# Shaping a nanobody against an Hpt domain

The target, an Hpt domain-containing protein from Spartinivicinus: MIESHVDLDAILELKAVMEDEFAMLVETFMRDSSMRIEGMASAIAESDAYRLRELAHSMKGSCFNMGIMPLGNMCLTLEEKGKKGDIRGTETVLADIEQEYKLVEGFLKSTIN

The starting binder, a 121-residue nanobody: QVQLVETGGGLVQPGGSLRLSCAASGFNIQISIMGWARQVPGKGLEWVSYITIASYKIYQDSVKGRFTISRDNAKSTVYLQMNSLKPEDTAVYYCATNPDFVSLDMEHFSWGQGTQVTVSS

Predicted starting complex, target first:
């Protein structure tokens, strides 16, 4: 189940290799992702396509870096809409991002207990 | 101290192949973003490919299917296999690393000295 949302093997290998630093990686990802999701919501509310694109791009990069590909691809969708100046449907994509992030966050918290 | 040394550049005919190598020292390449960028004559610096700490390989559209990034953690070396080379691939190729996993902005990367690739008849 979680394997359809994260690359479990990649994340467990990172945990083994990084040892004490793995918790910092996870905590940084979660803090920055929460901040970026809030920022994307604000950008959508203000019809700020440029800011939406930049925040989505940054979160996409963080997701791909950690092998969190479904969430990253949702961010790619929002980034592409921001590039086009197309705000239509962005609220729906952000809602999907928020739902997927909650699942990913719960898993990531379980890796650093 | 981070050090990156590129080798493997040269002159090659269109359709040919080259393999670039990047020997890294002073850090663990397994937990750093590693990649290749190029400086095309008359254009700015552009990303070509990078490999994430989760080992995902990302490619610029113009090189997909022709270039392959890989790494050998035991040798602290990253490779770029370049096949089906075209004149527009002519550039100085730079190896790059970023220990900051939250940003792909080029200003946060450490760079090597570069290796020239020239694709010409």
């Amino acid at each position: 189940m979680i394997e359809s949302h994260v690359d479990l093997d990649a994340i467990l290998e990172l945990k083994a290799v990084m040892e004490d630093e793995f918790a910092m990686l996870v905590e940084t990802f979660m803090r920055d992702s929460s901040m970026r999701i809030e920022g994307m919501a604000s950008a959508i509310a203000e019809s700020d396509a440029y800011r939406l694109r930049e925040l989505a791009h940054s979160m996409k990069g963080s997701c791909f870096n950690m092998g969190i590909m479904p969430l990253g691809n949702m961010c790619l969708t929002l980034e592409e809409k921001g590039k086009k100046g197309d705000i239509r449907g962005t609220e729906t994509v952000l809602a999907d991002i928020e739902q997927e992030y909650k699942l990913v966050e719960g898993f990531l918290k379980s890796t650093i207990n | 101290q981070v050090q990156l040394v590129e080798t493997g550049g040269g002159l090659v005919q269109p359709g040919g192949s080259l393999r670039l190598s990047c020997a890294a020292s002073g850090f663990n390449i397994q937990i750093s973003i590693m990649g290749w960028a190029r400086q095309v004559p008359g254009k700015g610096l552009e990303w070509v490919s990078y490999i994430t700490i989760a080992s995902y390989k990302i490619y610029q559209d113009s090189v997909k299917g022709r270039f392959t990034i890989s790494r050998d953690n035991a040798k602290s070396t990253v490779y770029l296999q370049m096949n089906s080379l075209k004149p527009e691939d002519t550039a100085v190729y730079y190896c790059a690393t970023n220990p900051d996993f939250v940003s792909l902005d080029m200003e946060h990367f450490s760079w090597g000295q570069g290796t020239q690739v020239t694709v010409s008849s």

Residues are numbered sequentially along each chain, not by an antibody scheme. The site was mostly helical. It included the target's hydrophobic L14, V17, M18 and L25, its acidic D7, E13 and E21, and a stretch from G61 to M69, where all three binding loops (CDR1, CDR2 and CDR3) met target N65. All structures and effects were computed, with nothing measured in a lab. Each candidate was made by mutating the best design so far.

## CDR1 and the edge of CDR2

The first candidate was I31→F + T52→L. Binder I31 had rested on target M18, while binder T52 had touched target F64 and N65 and hydrogen-bonded to the F64 backbone. The pair produced far weaker predicted binding and was dropped. No reliable pose emerged, and neither mutation could be blamed alone.

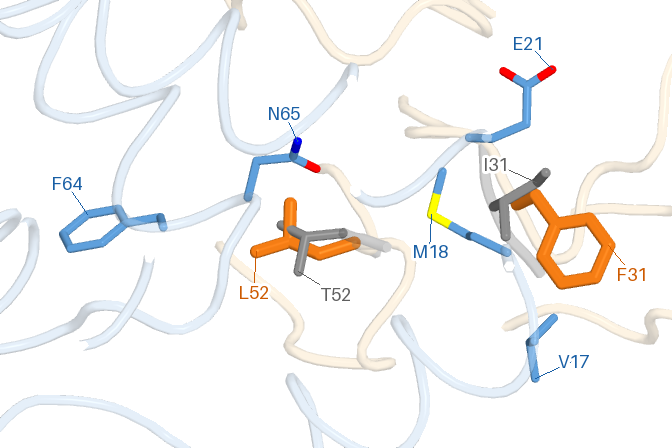
I31→F + T52→L, with old side chains in gray, new ones in orange, and target residues including M18, F64 and N65 in blue. Each close-up shows one of several predicted models, with close polar atoms joined by dashes; the text goes by what most predictions agree on, which may be fewer bonds.

T52→N changed only that threonine beside target F64 and N65. This variant was predicted to engage the target far less strongly than the starting design, and could not be placed with confidence. Polarity alone was apparently insufficient here.

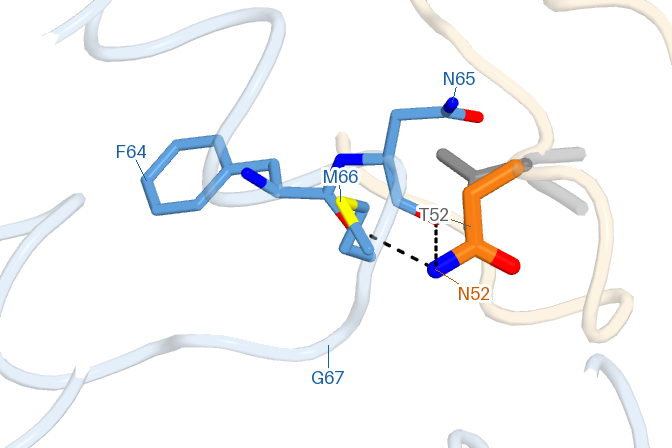
T52→N with target F64, N65, M66 and G67.

T52→S kept a hydroxyl, the group suited to bonding with the target's F64 backbone. Modelled affinity was compromised, though less severely, and the pose was uncertain. Serine lacks only threonine's methyl group, which may have supplied packing or oriented the hydroxyl. Threonine stayed.

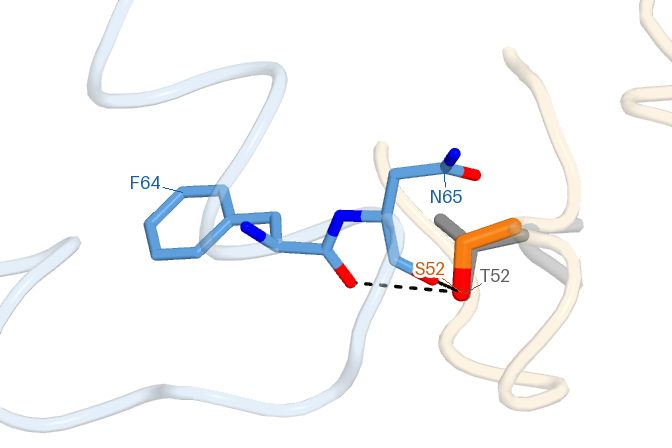
T52→S with target F64 and N65.

N28→R replaced a CDR1 residue that had only grazed target V17. Calculations indicated that it was roughly neutral toward complex formation, and it was not kept. The arginine formed a salt bridge with target E21, perhaps gaining no more than it cost to desolvate and immobilize a flexible side chain.

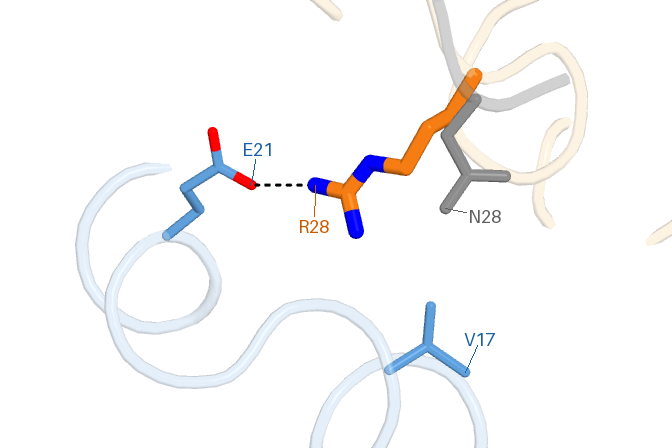
N28→R with target V17 and E21.

## The hydrophobic patch and target N65

Next came Q30→R + I53→L. Binder Q30 had hydrogen-bonded to target E13 and touched V17. Binder I53 had lain against target L14, L25 and N65, bonding to N65 through its backbone. The result was tighter predicted binding, and this became the best design so far. The arginine made a salt bridge with target E13, while the leucine kept isoleucine's contacts and added a hydrogen bond between its backbone and that of target N65. Charge pairing, a better-seated loop or both could have helped.

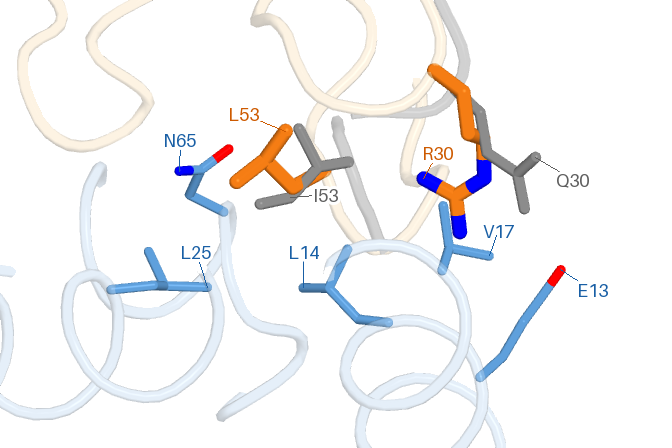
Q30→R + I53→L with target E13, L14, V17, L25 and N65.

A54→L enlarged an alanine that had touched target M66 and paired backbone to backbone with target N65. In the model, this variant engaged the target far less strongly than the best design so far. It had no dependable pose, but leucine plausibly needed more room than such closely paired backbones allowed.

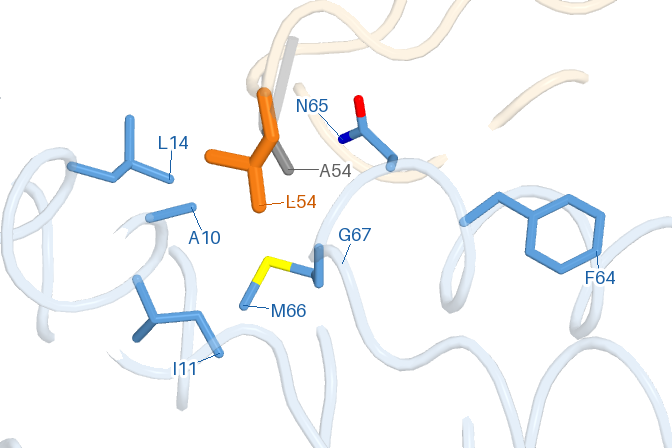
A54→L with target A10, L14, N65 and M66.

T52→M + F101→T altered the threonine beside target F64 and a CDR3 phenylalanine, which by then lay against target M18, M24 and L25 and bonded to N65 through its backbone. Expected affinity was severely compromised. Without a trustworthy pose, disruption of CDR2 could not be separated from loss of the ring's packing.

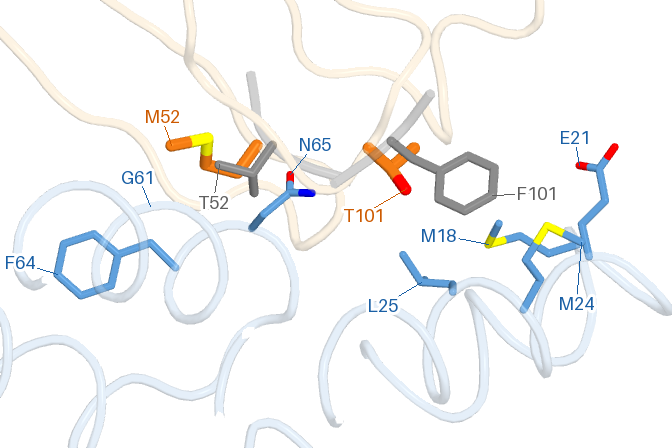
T52→M + F101→T with target M18, M24, L25, F64 and N65.

L53→F put a ring where leucine had fitted against target L14, L25 and N65. Calculations indicated that it strongly disfavored complex formation, leaving the binder's placement unresolved. Since isoleucine and leucine had both been accommodated, size and shape probably mattered as well as hydrophobicity.

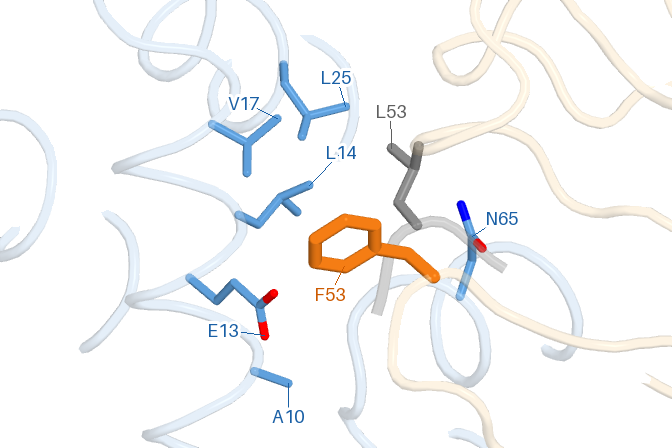
L53→F with target L14, V17, L25 and N65.

T52→R + L53→E gave charges to the residues that had contacted target F64 and L14, respectively, on either side of target N65. This produced far weaker computed binding and no credible pose. Crowding by arginine or burial of glutamate among leucines could each have been responsible.

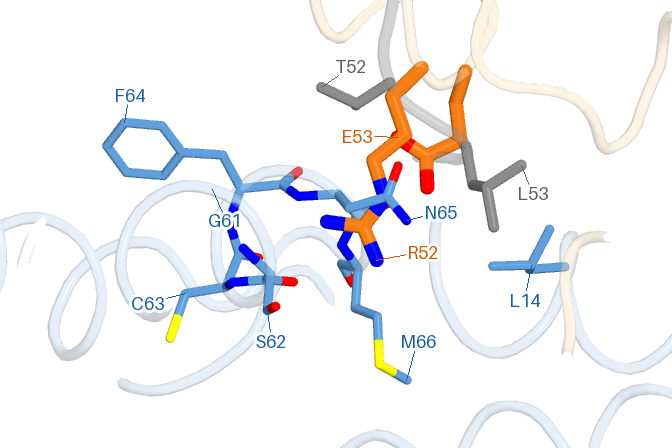
T52→R + L53→E laid onto the earlier design's pose, with target L14, F64 and N65.

A54→R + L104→F replaced the alanine against target M66 and a CDR3 leucine against target G61. The variant was predicted to engage the target far less strongly than the best design so far. Its pose was unreliable. Crowding at binder position 54 would fit the earlier leucine result, although the phenylalanine might also have contributed.

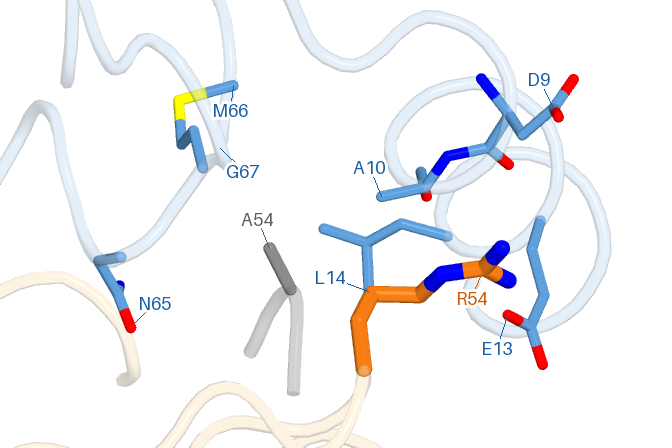
A54→R laid onto the earlier design's pose, with target A10, E13, L14 and M66.

L53→F + F101→H changed two residues that had shared target L25, one also touching L14 and the other M18 and M24. Modelled affinity fell sharply, with no convincing arrangement of the complex. L53→F had done similar harm alone, so this revealed little about histidine.

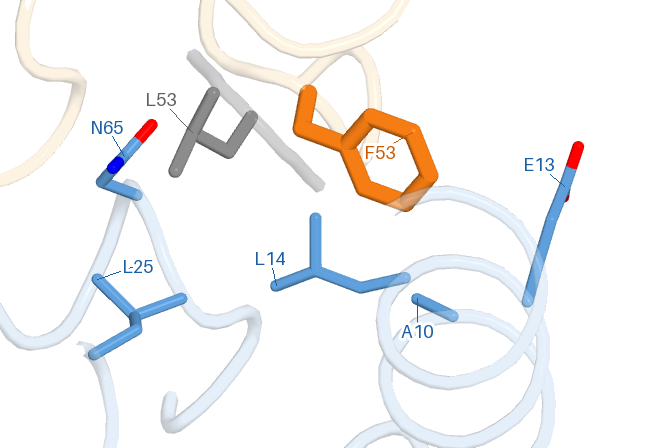
L53→F with target L14, L25 and N65.

## CDR2 and the target's loops

I31→L + Y56→T was likewise built on the design carrying R30 and L53. Binder I31 had touched target V17 and M18, and binder Y56 had hydrogen-bonded to target D7 while lying against G67 and M69. Calculations indicated that the pair strongly disfavored complex formation. Leucine kept both contacts, but threonine merely brushed target F64. Losing tyrosine's reach was a likely cost, which a new backbone hydrogen bond from binder V102 to target S62 did not offset.

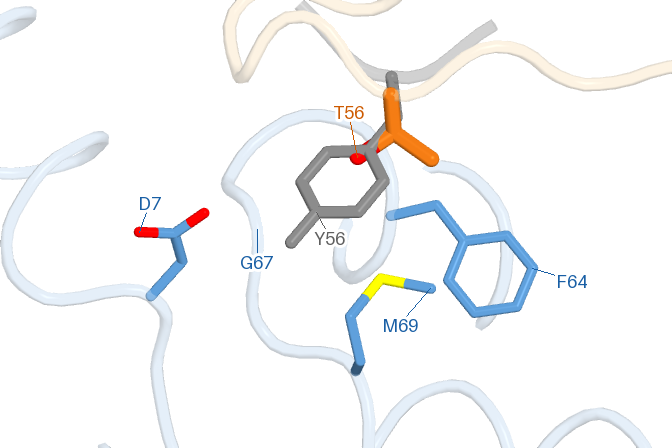
Y56→T with target D7, F64, G67 and M69.

Y56→V + L104→P replaced the same tyrosine and the leucine resting on target G61. The outcome was weaker predicted binding. Valine contacted target F64 and M69 but could not bond to D7, proline skimmed target S62, and binder F101 gained contact with target E21. Either the missing hydrogen bond or the reduced CDR3 packing may have mattered.

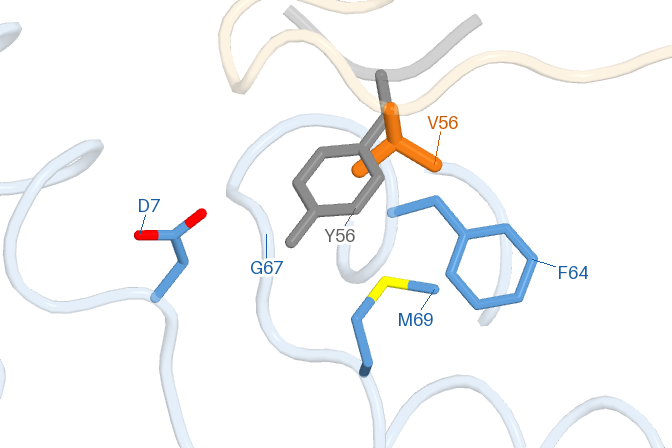
Y56→V with target D7, F64, G67 and M69.

A54→Y returned to the alanine beside target N65 and M66. This variant was computed to engage the target far less strongly than the best design so far, and found no well-defined pose. All three larger residues tried here had accompanied large losses, suggesting a tight space.

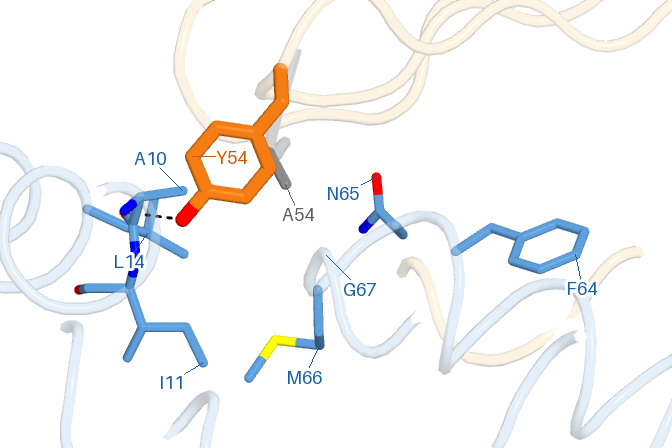
A54→Y with target A10, L14, N65 and M66.

## CDR3 and the neighboring loops

F101→R replaced the ring lying against target M18, M24 and L25. Predicted affinity improved, and the mutation was carried forward. Arginine kept the contact with target M18 and the backbone bond to N65, and added a salt bridge with target E21. Its hydrocarbon stem and charged tip probably suited this boundary between hydrophobic and acidic surface. Binder V102 also gained packing against target F29 and backbone bonds to S62 and N65, while binder T52 lost its hold on target F64, so a wider adjustment may have contributed.

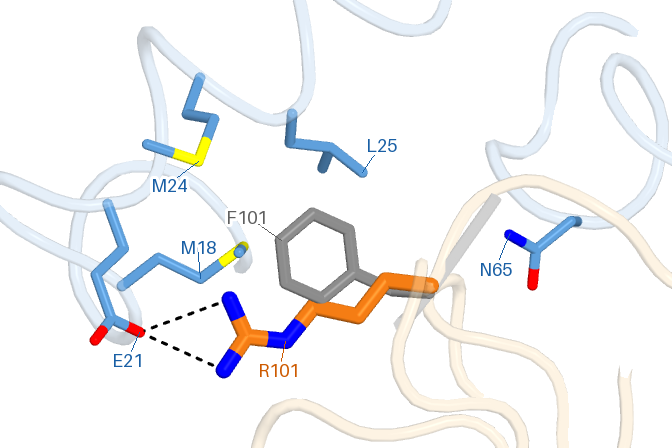
F101→R with target M18, E21, M24, L25 and N65.

Y56→T, now alone, removed the tyrosine spanning target D7, G67 and M69. Calculations indicated that it disfavored complex formation. Threonine made no lasting target contact, and binder V102 lost its backbone bond to target N65. Like valine, threonine seemed too short to replace tyrosine.

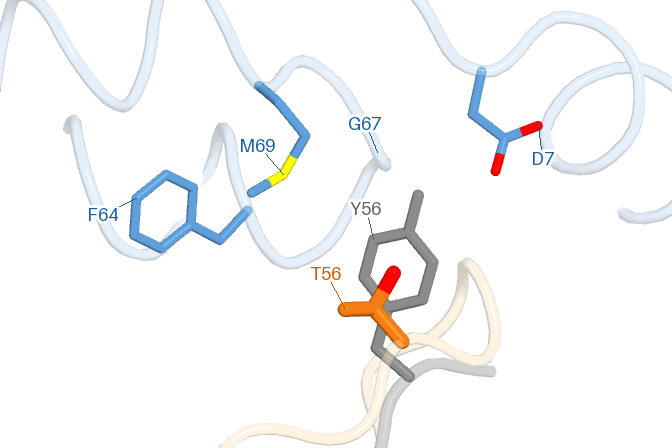
Y56→T with target D7, F64, G67 and M69.

I33→Q put an amide where a CDR1 isoleucine had leaned on target N65. It produced weaker predicted binding and was not kept. Glutamine retained the contact and added a hydrogen bond to that asparagine, and binder T52 regained its interactions with target F64. However, binder L104 lost contact with target N65, and binder D105 lost a hydrogen bond to target S58. The local gains apparently came at CDR3's expense.

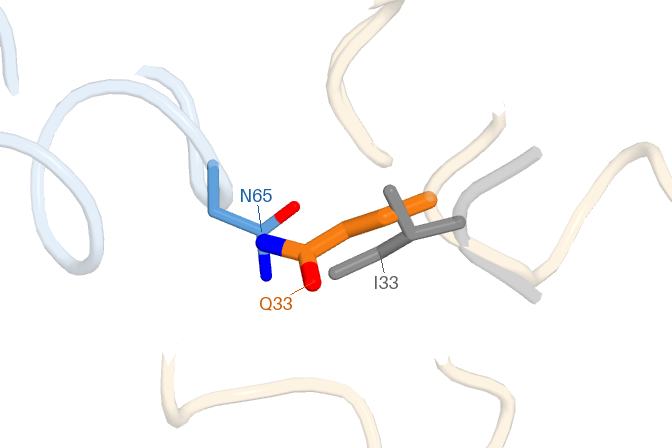
I33→Q with target N65.

## The whole interface

The best design overall carried Q30→R + I53→L + F101→R: QVQLVETGGGLVQPGGSLRLSCAASGFNIRISIMGWARQVPGKGLEWVSYITLASYKIYQDSVKGRFTISRDNAKSTVYLQMNSLKPEDTAVYYCATNPDRVSLDMEHFSWGQGTQVTVSS

Its predicted binding was far better than the starting design's, although the modelled interface was only moderately confident.

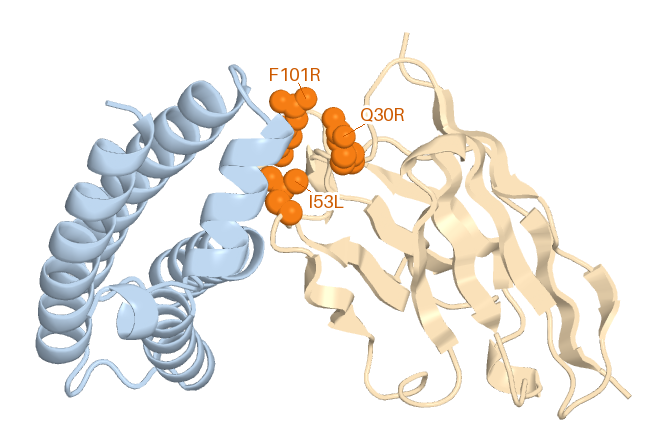
The final complex, with the target in pale blue, the binder in pale orange and the side chains that differ from the start as orange spheres.

The predictions favored a binder that surrounded target N65, with backbone hydrogen bonds from positions 53, 54, 101 and 102. In CDR2 they preferred threonine at 52, a medium aliphatic residue at 53, a small alanine at 54, and tyrosine at 56 to reach target D7. In CDR3 they favored arginine at 101 to span target M18 and E21, with V102, L104 and D105 extending the contact. The favored CDR1 kept isoleucines at 31 and 33. Its R30 was never tested alone and ended up against target V17 without its earlier salt bridge, so the value of that charge remained uncertain.

The predictions argued against replacing binder T52, putting a ring at 53, adding bulk at 54, shortening 56, or gaining a hydrogen bond in one loop at the cost of another loop's contacts.